# Designing a minibinder against Mesorhizobium IalB

The target is the invasion protein IalB from Mesorhizobium, possibly a single domain of it: MTTNNSAGRRVLAWAIVGAAMLAAHSARADTISEVVGDWTASVEDVNTGQDQRKTCTATASAKDPDDTAWTLKVSISDGDVLPPEAYPAVTVSAEKGDFPEGEGIPAVFDVDGTKVEVTVLGEVTDTGHQWVMENDNDTSQALFAAMNDADAVTFELQDSPVASLPVGGFDDAYRQLGEWCGFPTDDVAPAE

The starting design is a 64-residue minibinder: SLEEALARFEDVKERLRQVKEELKQVGPDNAALQARRQQYEQESEEAFADFMFQRARARKEANQ

In silico complex, binder last:
Amino acid sequence: MTTNNSAGRRVLAWAIVGAAMLAAHSARADTISEVVGDWTASVEDVNTGQDQRKTCTATASAKDPDDTAWTLKVSISDGDVLPPEAYPAVTVSAEKGDFPEGEGIPAVFDVDGTKVEVTVLGEVTDTGHQWVMENDNDTSQALFAAMNDADAVTFELQDSPVASLPVGGFDDAYRQLGEWCGFPTDDVAPAE
Amino acid sequence: SLEEALARFEDVKERLRQVKEELKQVGPDNAALQARRQQYEQESEEAFADFMFQRARARKEANQ
């Protein structure tokens, strides 16, 4: 009987929180989700009376070795300016830690060794910290293009790595957002 | 040390970048390069975990 070697342990425990998100929510008319590689892509109708918006989100998650949950979220609504004129918002979140807040914080998305320099707005929320990318369209496009066939993204704050997340399948997740929220995707994720 | 752990992490990330560039030039069907890419992915994750361990130690010592 042939067995694999320890090199076959490609399953990284980071991504699995152990919580089954399986049965809490059936697919409902106002929210649809798909698992795409390391991403969960979703579309949600936000109904607050007369403000009706379809919001599309792709989220990658990991726990770091300190058991801190991190997310990388890419989001856009159908009322926003759409690609290629503008790109989805990018948000990183951490459930805990002591991190900088405020405008203009220097940060880096290190995509498999390709560094994309950005500035972020850092905030403390009820559930931890978040950083929203403050960059122009060229920088957003460069980030998404770098993630097209990426394996992982390392988030750096002020020259120090703080998180590393698996991001496999971003091209397919981005295409799914384009299908749901009605924008072309070939400038980031060209068809093969 | 923390500096050494960061240097190792950055080195493996650069090796990963280089092997992916080589794959773009020769094509994704090169099995030896794909195996090396997967090795560097694993090494990157291990190096990041070691860096995080060293950073936690350094922060604990600084907060004494």

Two binder helices lie against a site made of target strands and loops. Helix 1 faces the region around target Asp112, Thr154 and Glu156, while helix 2 runs from target Asp151 past Pro161 to Pro65. All structures and binding outcomes here come from computation, and none has been measured.

Substitutions are always in the binder. Each design is built on the best one so far, called the reference, and compared with it.

## The two helices

What happens with Glu10 to Gln and Glu45 to Met? The pair is predicted to bind far worse, and no reliable complex emerges. In the reference, Glu10 on helix 1 forms a salt bridge with target Lys115, though it also sits near the target's acidic Asp110 and Glu156. Glu45 on helix 2 has no lasting contact. Losing the bridge may matter, but the substitutions cannot be judged separately.

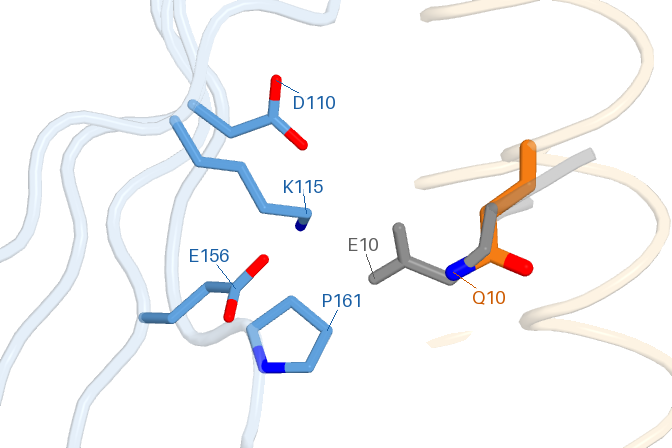
Glu10 to Gln near target Asp110, Lys115 and Glu156, with the old side chain gray, the new one orange and target residues blue. In every panel, a dashed line is a polar contact in that particular model; the description keeps to bonds found in a majority of the models.

How does Phe53 to Asn fare on helix 2? It is predicted to improve binding and becomes the reference. Phe53 has no consistent target contact and Asn53 only grazes target Pro65, so the contacts do not explain the gain.

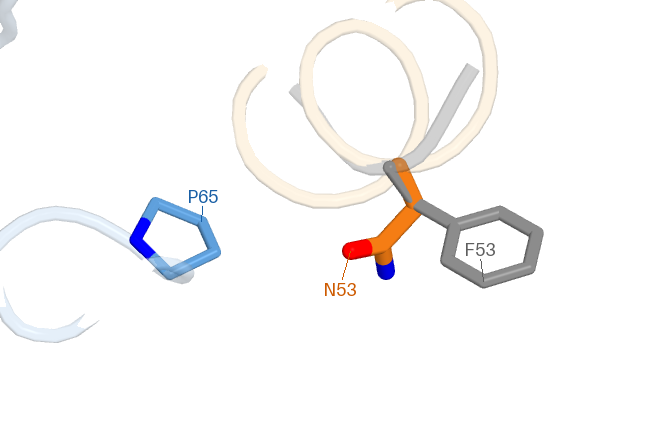
Phe53 to Asn beside target Pro65.

What does Lys13 to Leu do on helix 1? It is predicted to be severely damaging, leaving the binder without a dependable placement. Lys13 rests against target Asp112 and hydrogen-bonds to target Thr154. Leucine offers neither that bond nor a positive charge, which may be costly in this version of the binder.

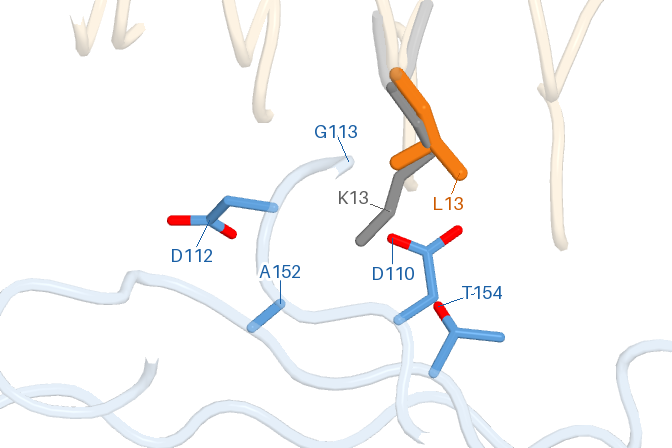
Lys13 to Leu, laid onto the earlier design's pose, near target Asp110, Asp112 and Thr154.

## Around target Asp112, Asp151 and Pro161

What follows from Phe9 to Ile with Arg37 to Lys? This design scores far below the reference, with no trustworthy binding arrangement. Phe9 on helix 1 lies against target Thr154 and Pro161, and Arg37 on helix 2 forms a salt bridge with target Asp151. Isoleucine gives up the broad ring and lysine reshapes the charged tip, so either could contribute.

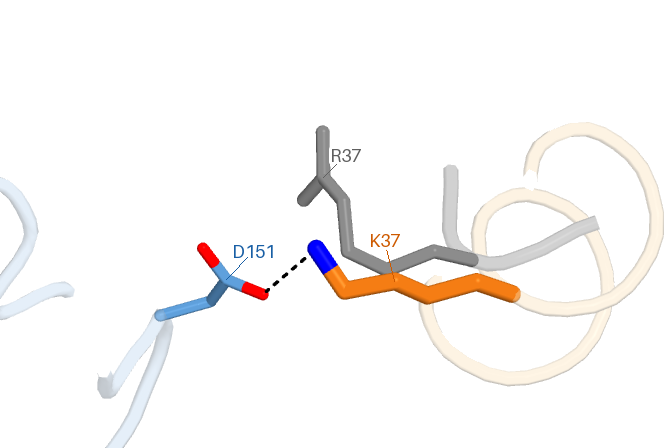
Arg37 to Lys beside target Asp151.

How do Lys20 to Arg and Phe51 to Leu fare together? They are predicted to impair binding greatly, and the model cannot settle on a complex. Lys20 on helix 1 bridges target Asp112 and Asp151 and hydrogen-bonds to the backbone of target Asp149. Phe51 on helix 2 rests on target Pro161. Arginine may be too bulky for its niche, or leucine may cover the proline poorly.

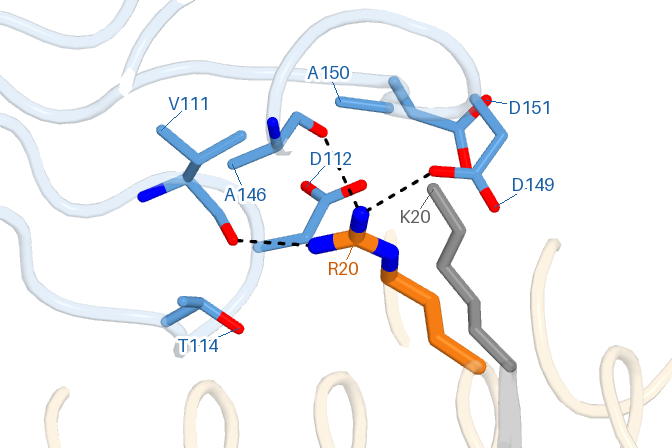
Lys20 to Arg among target Asp112, Asp149 and Asp151.

And Phe9 to Leu with Arg17 to Glu? The combination is predicted to be strongly deleterious, with the binder's position uncertain. The ring at position 9 is again removed. Arg17 on helix 1 touches target Gly113 and makes a backbone-to-backbone hydrogen bond with target Asp112. Glutamate could keep that bond but brings negative charge to an acidic loop. Neither effect is isolated.

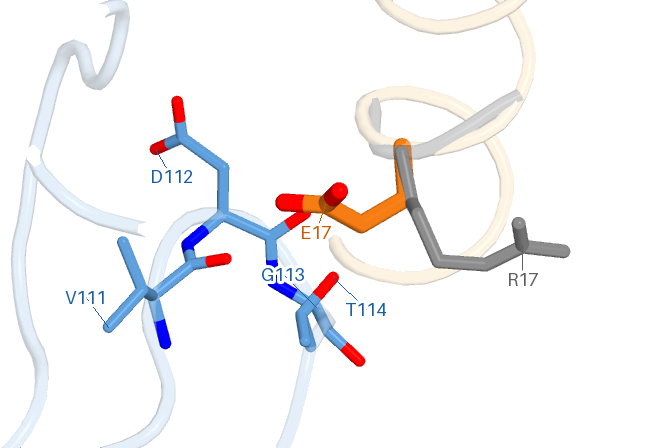
Arg17 to Glu, laid onto the earlier design's pose, near target Asp112 and Gly113.

What does Arg37 to Lys do alone? It is predicted to bind worse. The salt bridge with target Asp151 survives, but helix 1 contacts shift: binder Lys13 leaves target Asp112 and Thr154 to pair with Asp110, close to the like-charged Lys115, and binder Leu16 loses target Asp112. Arginine's reach may help seat the whole binder. The milder loss here suggests that Phe9 to Ile added to the earlier one.

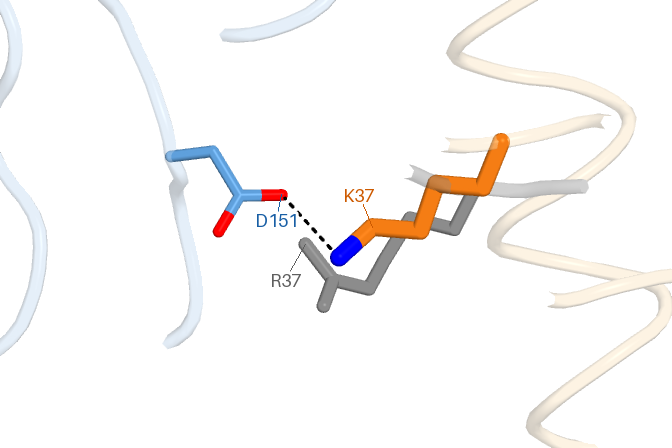
Arg37 to Lys with target Asp151.

## Along helix 2

Does Ala32 to Glu make a difference? It is predicted to be neutral, and the reference is unchanged. Neither side chain makes a lasting target contact, so the added charge probably points into solvent.

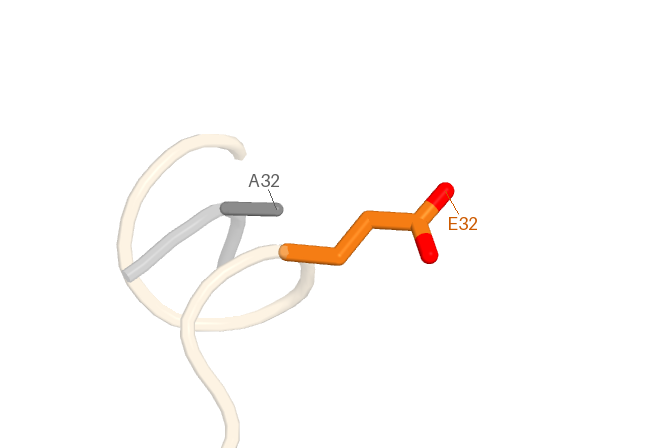
Ala32 to Glu, with no target residue close enough to draw.

What about Arg37 to Asn with Met52 to Tyr? The design scores below the reference. Met52 lies against target Asp64 and Pro65; tyrosine extends this to Asp66 and hydrogen-bonds to both aspartates. Meanwhile the short, neutral Asn37 only brushes target Asp151. The lost salt bridge may outweigh the new contacts, although tyrosine is not tested alone.

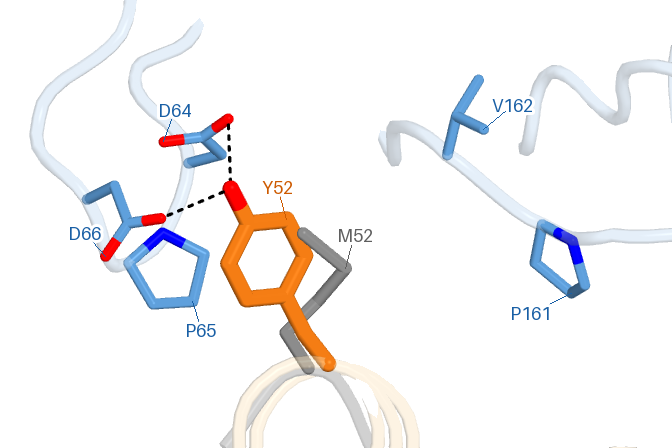
Met52 to Tyr against target Asp64, Pro65 and Asp66.

How does Phe51 to Trp compare? It is predicted to be tolerated, with no clear gain, and is not kept. The larger ring stays on target Pro161, reaches Ser160 and hydrogen-bonds to the Pro161 backbone, while binder Met52 picks up target Val162. Binder Arg55 loses its own bond to that backbone, so the changes may cancel.

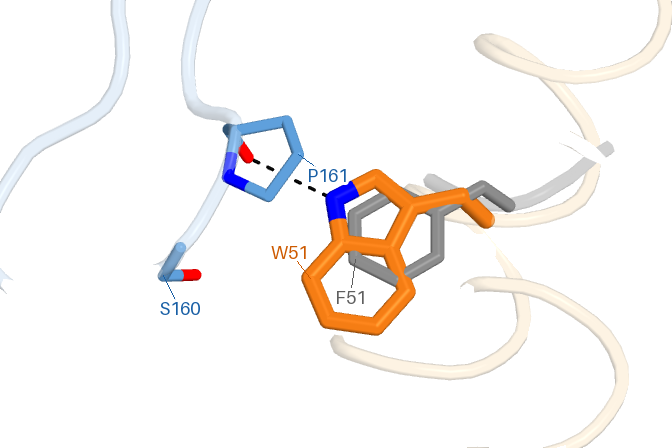
Phe51 to Trp beside target Ser160 and Pro161.

What comes of Phe48 to Leu? This design is predicted to bind much worse and yields no convincing complex. Phe48 spreads across the target strand formed by Pro161, Val162, Ala163 and Ser164. Leucine is also hydrophobic, which suggests that the ring's size and flat shape are what count.

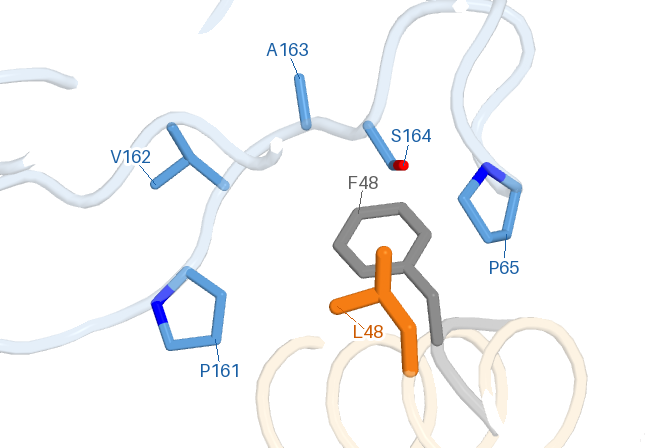
Phe48 to Leu near target Pro161, Val162, Ala163 and Ser164.

What is the effect of Arg55 to Glu? The charge reversal is predicted to be highly damaging, and the binder cannot be placed with assurance. Arg55 hydrogen-bonds to target Ser160 and the backbone of Pro161. Glutamate cannot donate to a backbone carbonyl, and its charge probably suits this acidic site poorly.

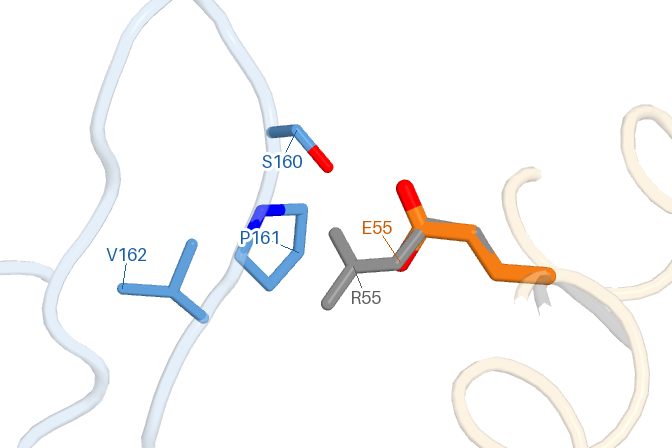
Arg55 to Glu, laid onto the earlier design's pose, near target Ser160 and Pro161.

## The Pro65 patch and Glu156

How do Ala49 to Val and Met52 to Phe fare? Together they are predicted to be beneficial, and both enter the reference. Ala49 only skims target Pro65, whereas valine sits against it. Phe52 keeps methionine's contacts with target Asp64 and Pro65 and adds Asp66. Fuller nonpolar coverage of the proline is a plausible cause, though neither substitution can be credited alone.

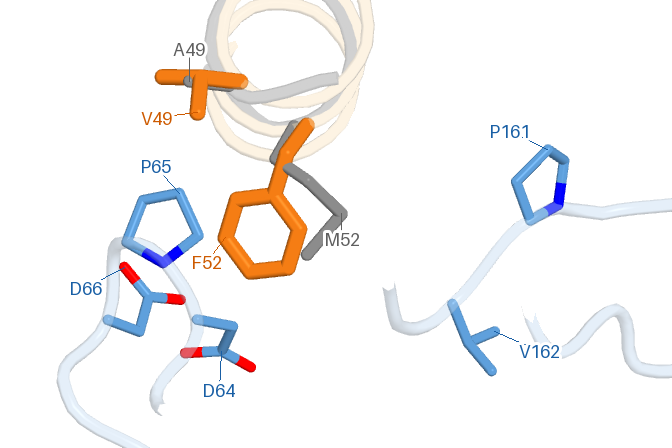
Met52 to Phe and Ala49 to Val around target Asp64, Pro65 and Asp66.

What happens with Glu10 to Arg and Phe52 to Lys? The design scores far below the reference, with no dependable complex. Arginine removes the partner of target Lys115 but puts positive charge near target Glu156. Lysine might seem suited to target Asp64 and Asp66, yet it lacks the ring that covers Pro65. Either substitution could be responsible.

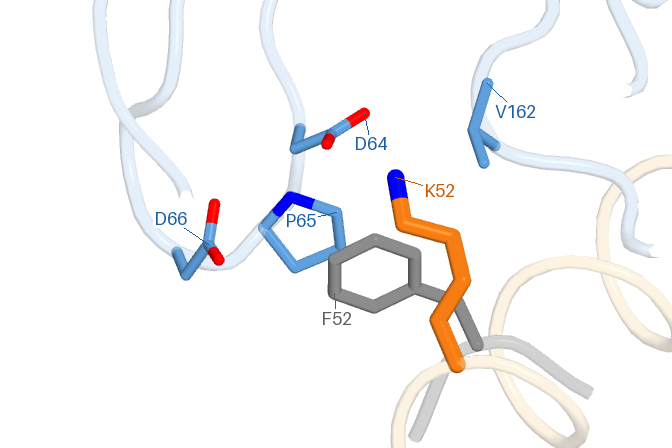
Phe52 to Lys near target Asp64, Pro65 and Asp66.

And Glu10 to Arg with Lys13 to Leu? This pair is predicted to bind better and becomes the reference. Arg10 forms a salt bridge with target Glu156, where Glu10 faced a like charge, and hydrogen-bonds to the backbone of target Asp159. Lys13 had touched target Asp110 and bonded to Thr154; Leu13 makes only glancing contacts.

Lys13 to Leu alone was predicted to be severely damaging, so context matters: Arg10, or the intervening changes on helix 2, may make the lysine dispensable. The result also points to Lys52 as the likelier liability in the previous design.

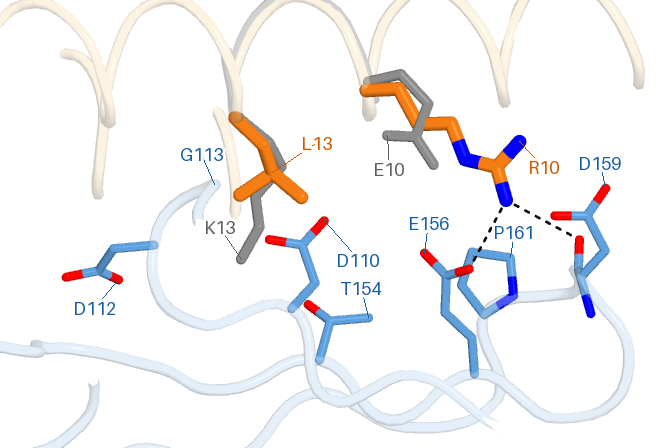
Glu10 to Arg and Lys13 to Leu near target Asp110, Thr154, Glu156 and Asp159.

## The Asp112 and Asp151 loops, and the Pro161 edge

What does Glu41 to Val do on helix 2? It is predicted to be advantageous and is carried forward. Glu41 sits close to target Asp112 and Asp151, acid against acid. Valine keeps the contact with Asp151 without the charge, and binder Lys20 gains a salt bridge to that aspartate. Relief of repulsion is the likely explanation.

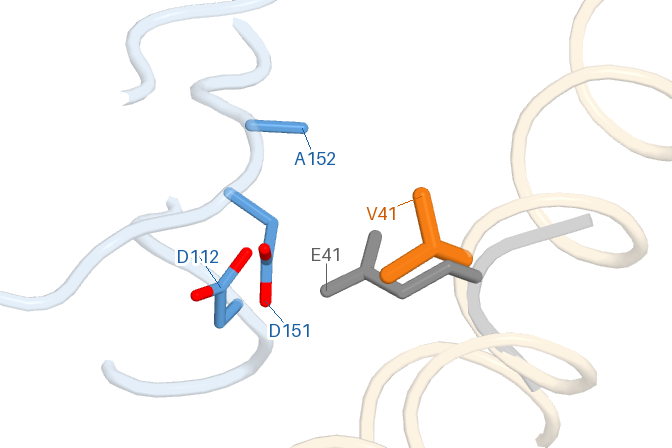
Glu41 to Val near target Asp112 and Asp151.

Does Arg17 to Lys change the picture? It scores about level with the reference and is not adopted. Lysine preserves the backbone hydrogen bond with target Asp112 and the contact with Gly113, so arginine's particular tip seems unnecessary.

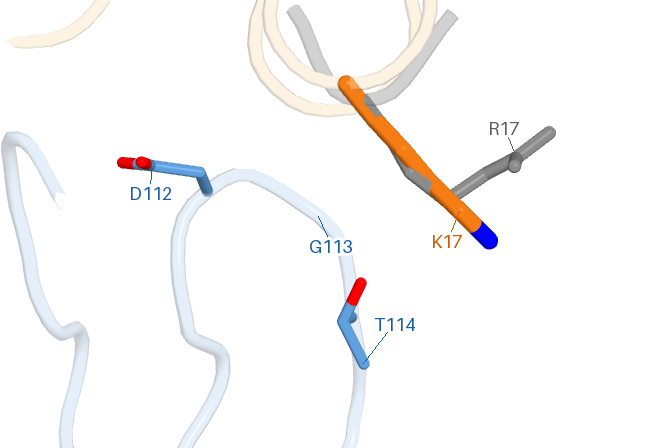
Arg17 to Lys beside target Asp112 and Gly113.

What about Leu6 to Met, early in helix 1? It is predicted to be neutral, so Leu6 stays. Both nonpolar side chains lean on target Pro161 and apparently serve equally well.

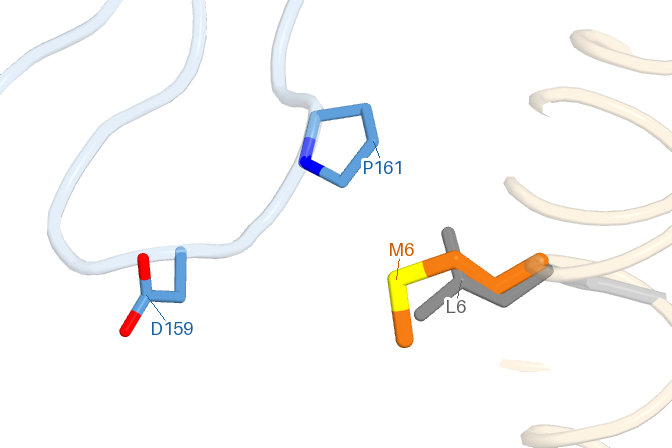
Leu6 to Met near target Asp159 and Pro161.

## What this target wants from a binder

The best design carries Glu10 to Arg, Lys13 to Leu, Glu41 to Val, Ala49 to Val, Met52 to Phe and Phe53 to Asn. It is predicted to bind far better than the start, with a confidently modelled interface.

Its sequence is: SLEEALARFRDVLERLRQVKEELKQVGPDNAALQARRQQYVQESEEAFVDFFNQRARARKEANQ

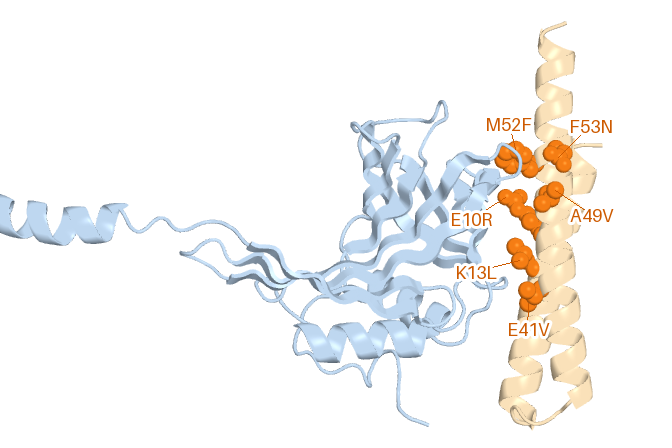
The final complex, with the target pale blue, the binder pale orange and side chains that differ from the start as orange spheres.

The predictions favor nonpolar cover for the target's two prolines. Binder Leu6, Phe9, Phe48 and Phe51 gather around target Pro161, while binder Val49 and Phe52 cover target Pro65. The case for a ring is clearest at position 48, since positions 9 and 51 lost theirs only in paired substitutions. Methionine at 6 and tryptophan at 51 are predicted to be tolerated.

Around these patches, the predictions favor positive side chains that meet acids or backbone oxygens. Binder Arg10 pairs with target Glu156 and Asp159, although it lies near Lys115. Binder Lys20 pairs with target Asp112 and Asp151, binder Arg37 with target Asp151, and binder Arg55 bonds to target Ser160 and Pro161. Position 17 accepts either arginine or lysine.

They disfavor acids at binder positions 41 and 55, leucine at 48, a shorter side chain at 37 and probably lysine at 52. Leucine at 13 is supported only in the company of Arg10 and the revised helix 2.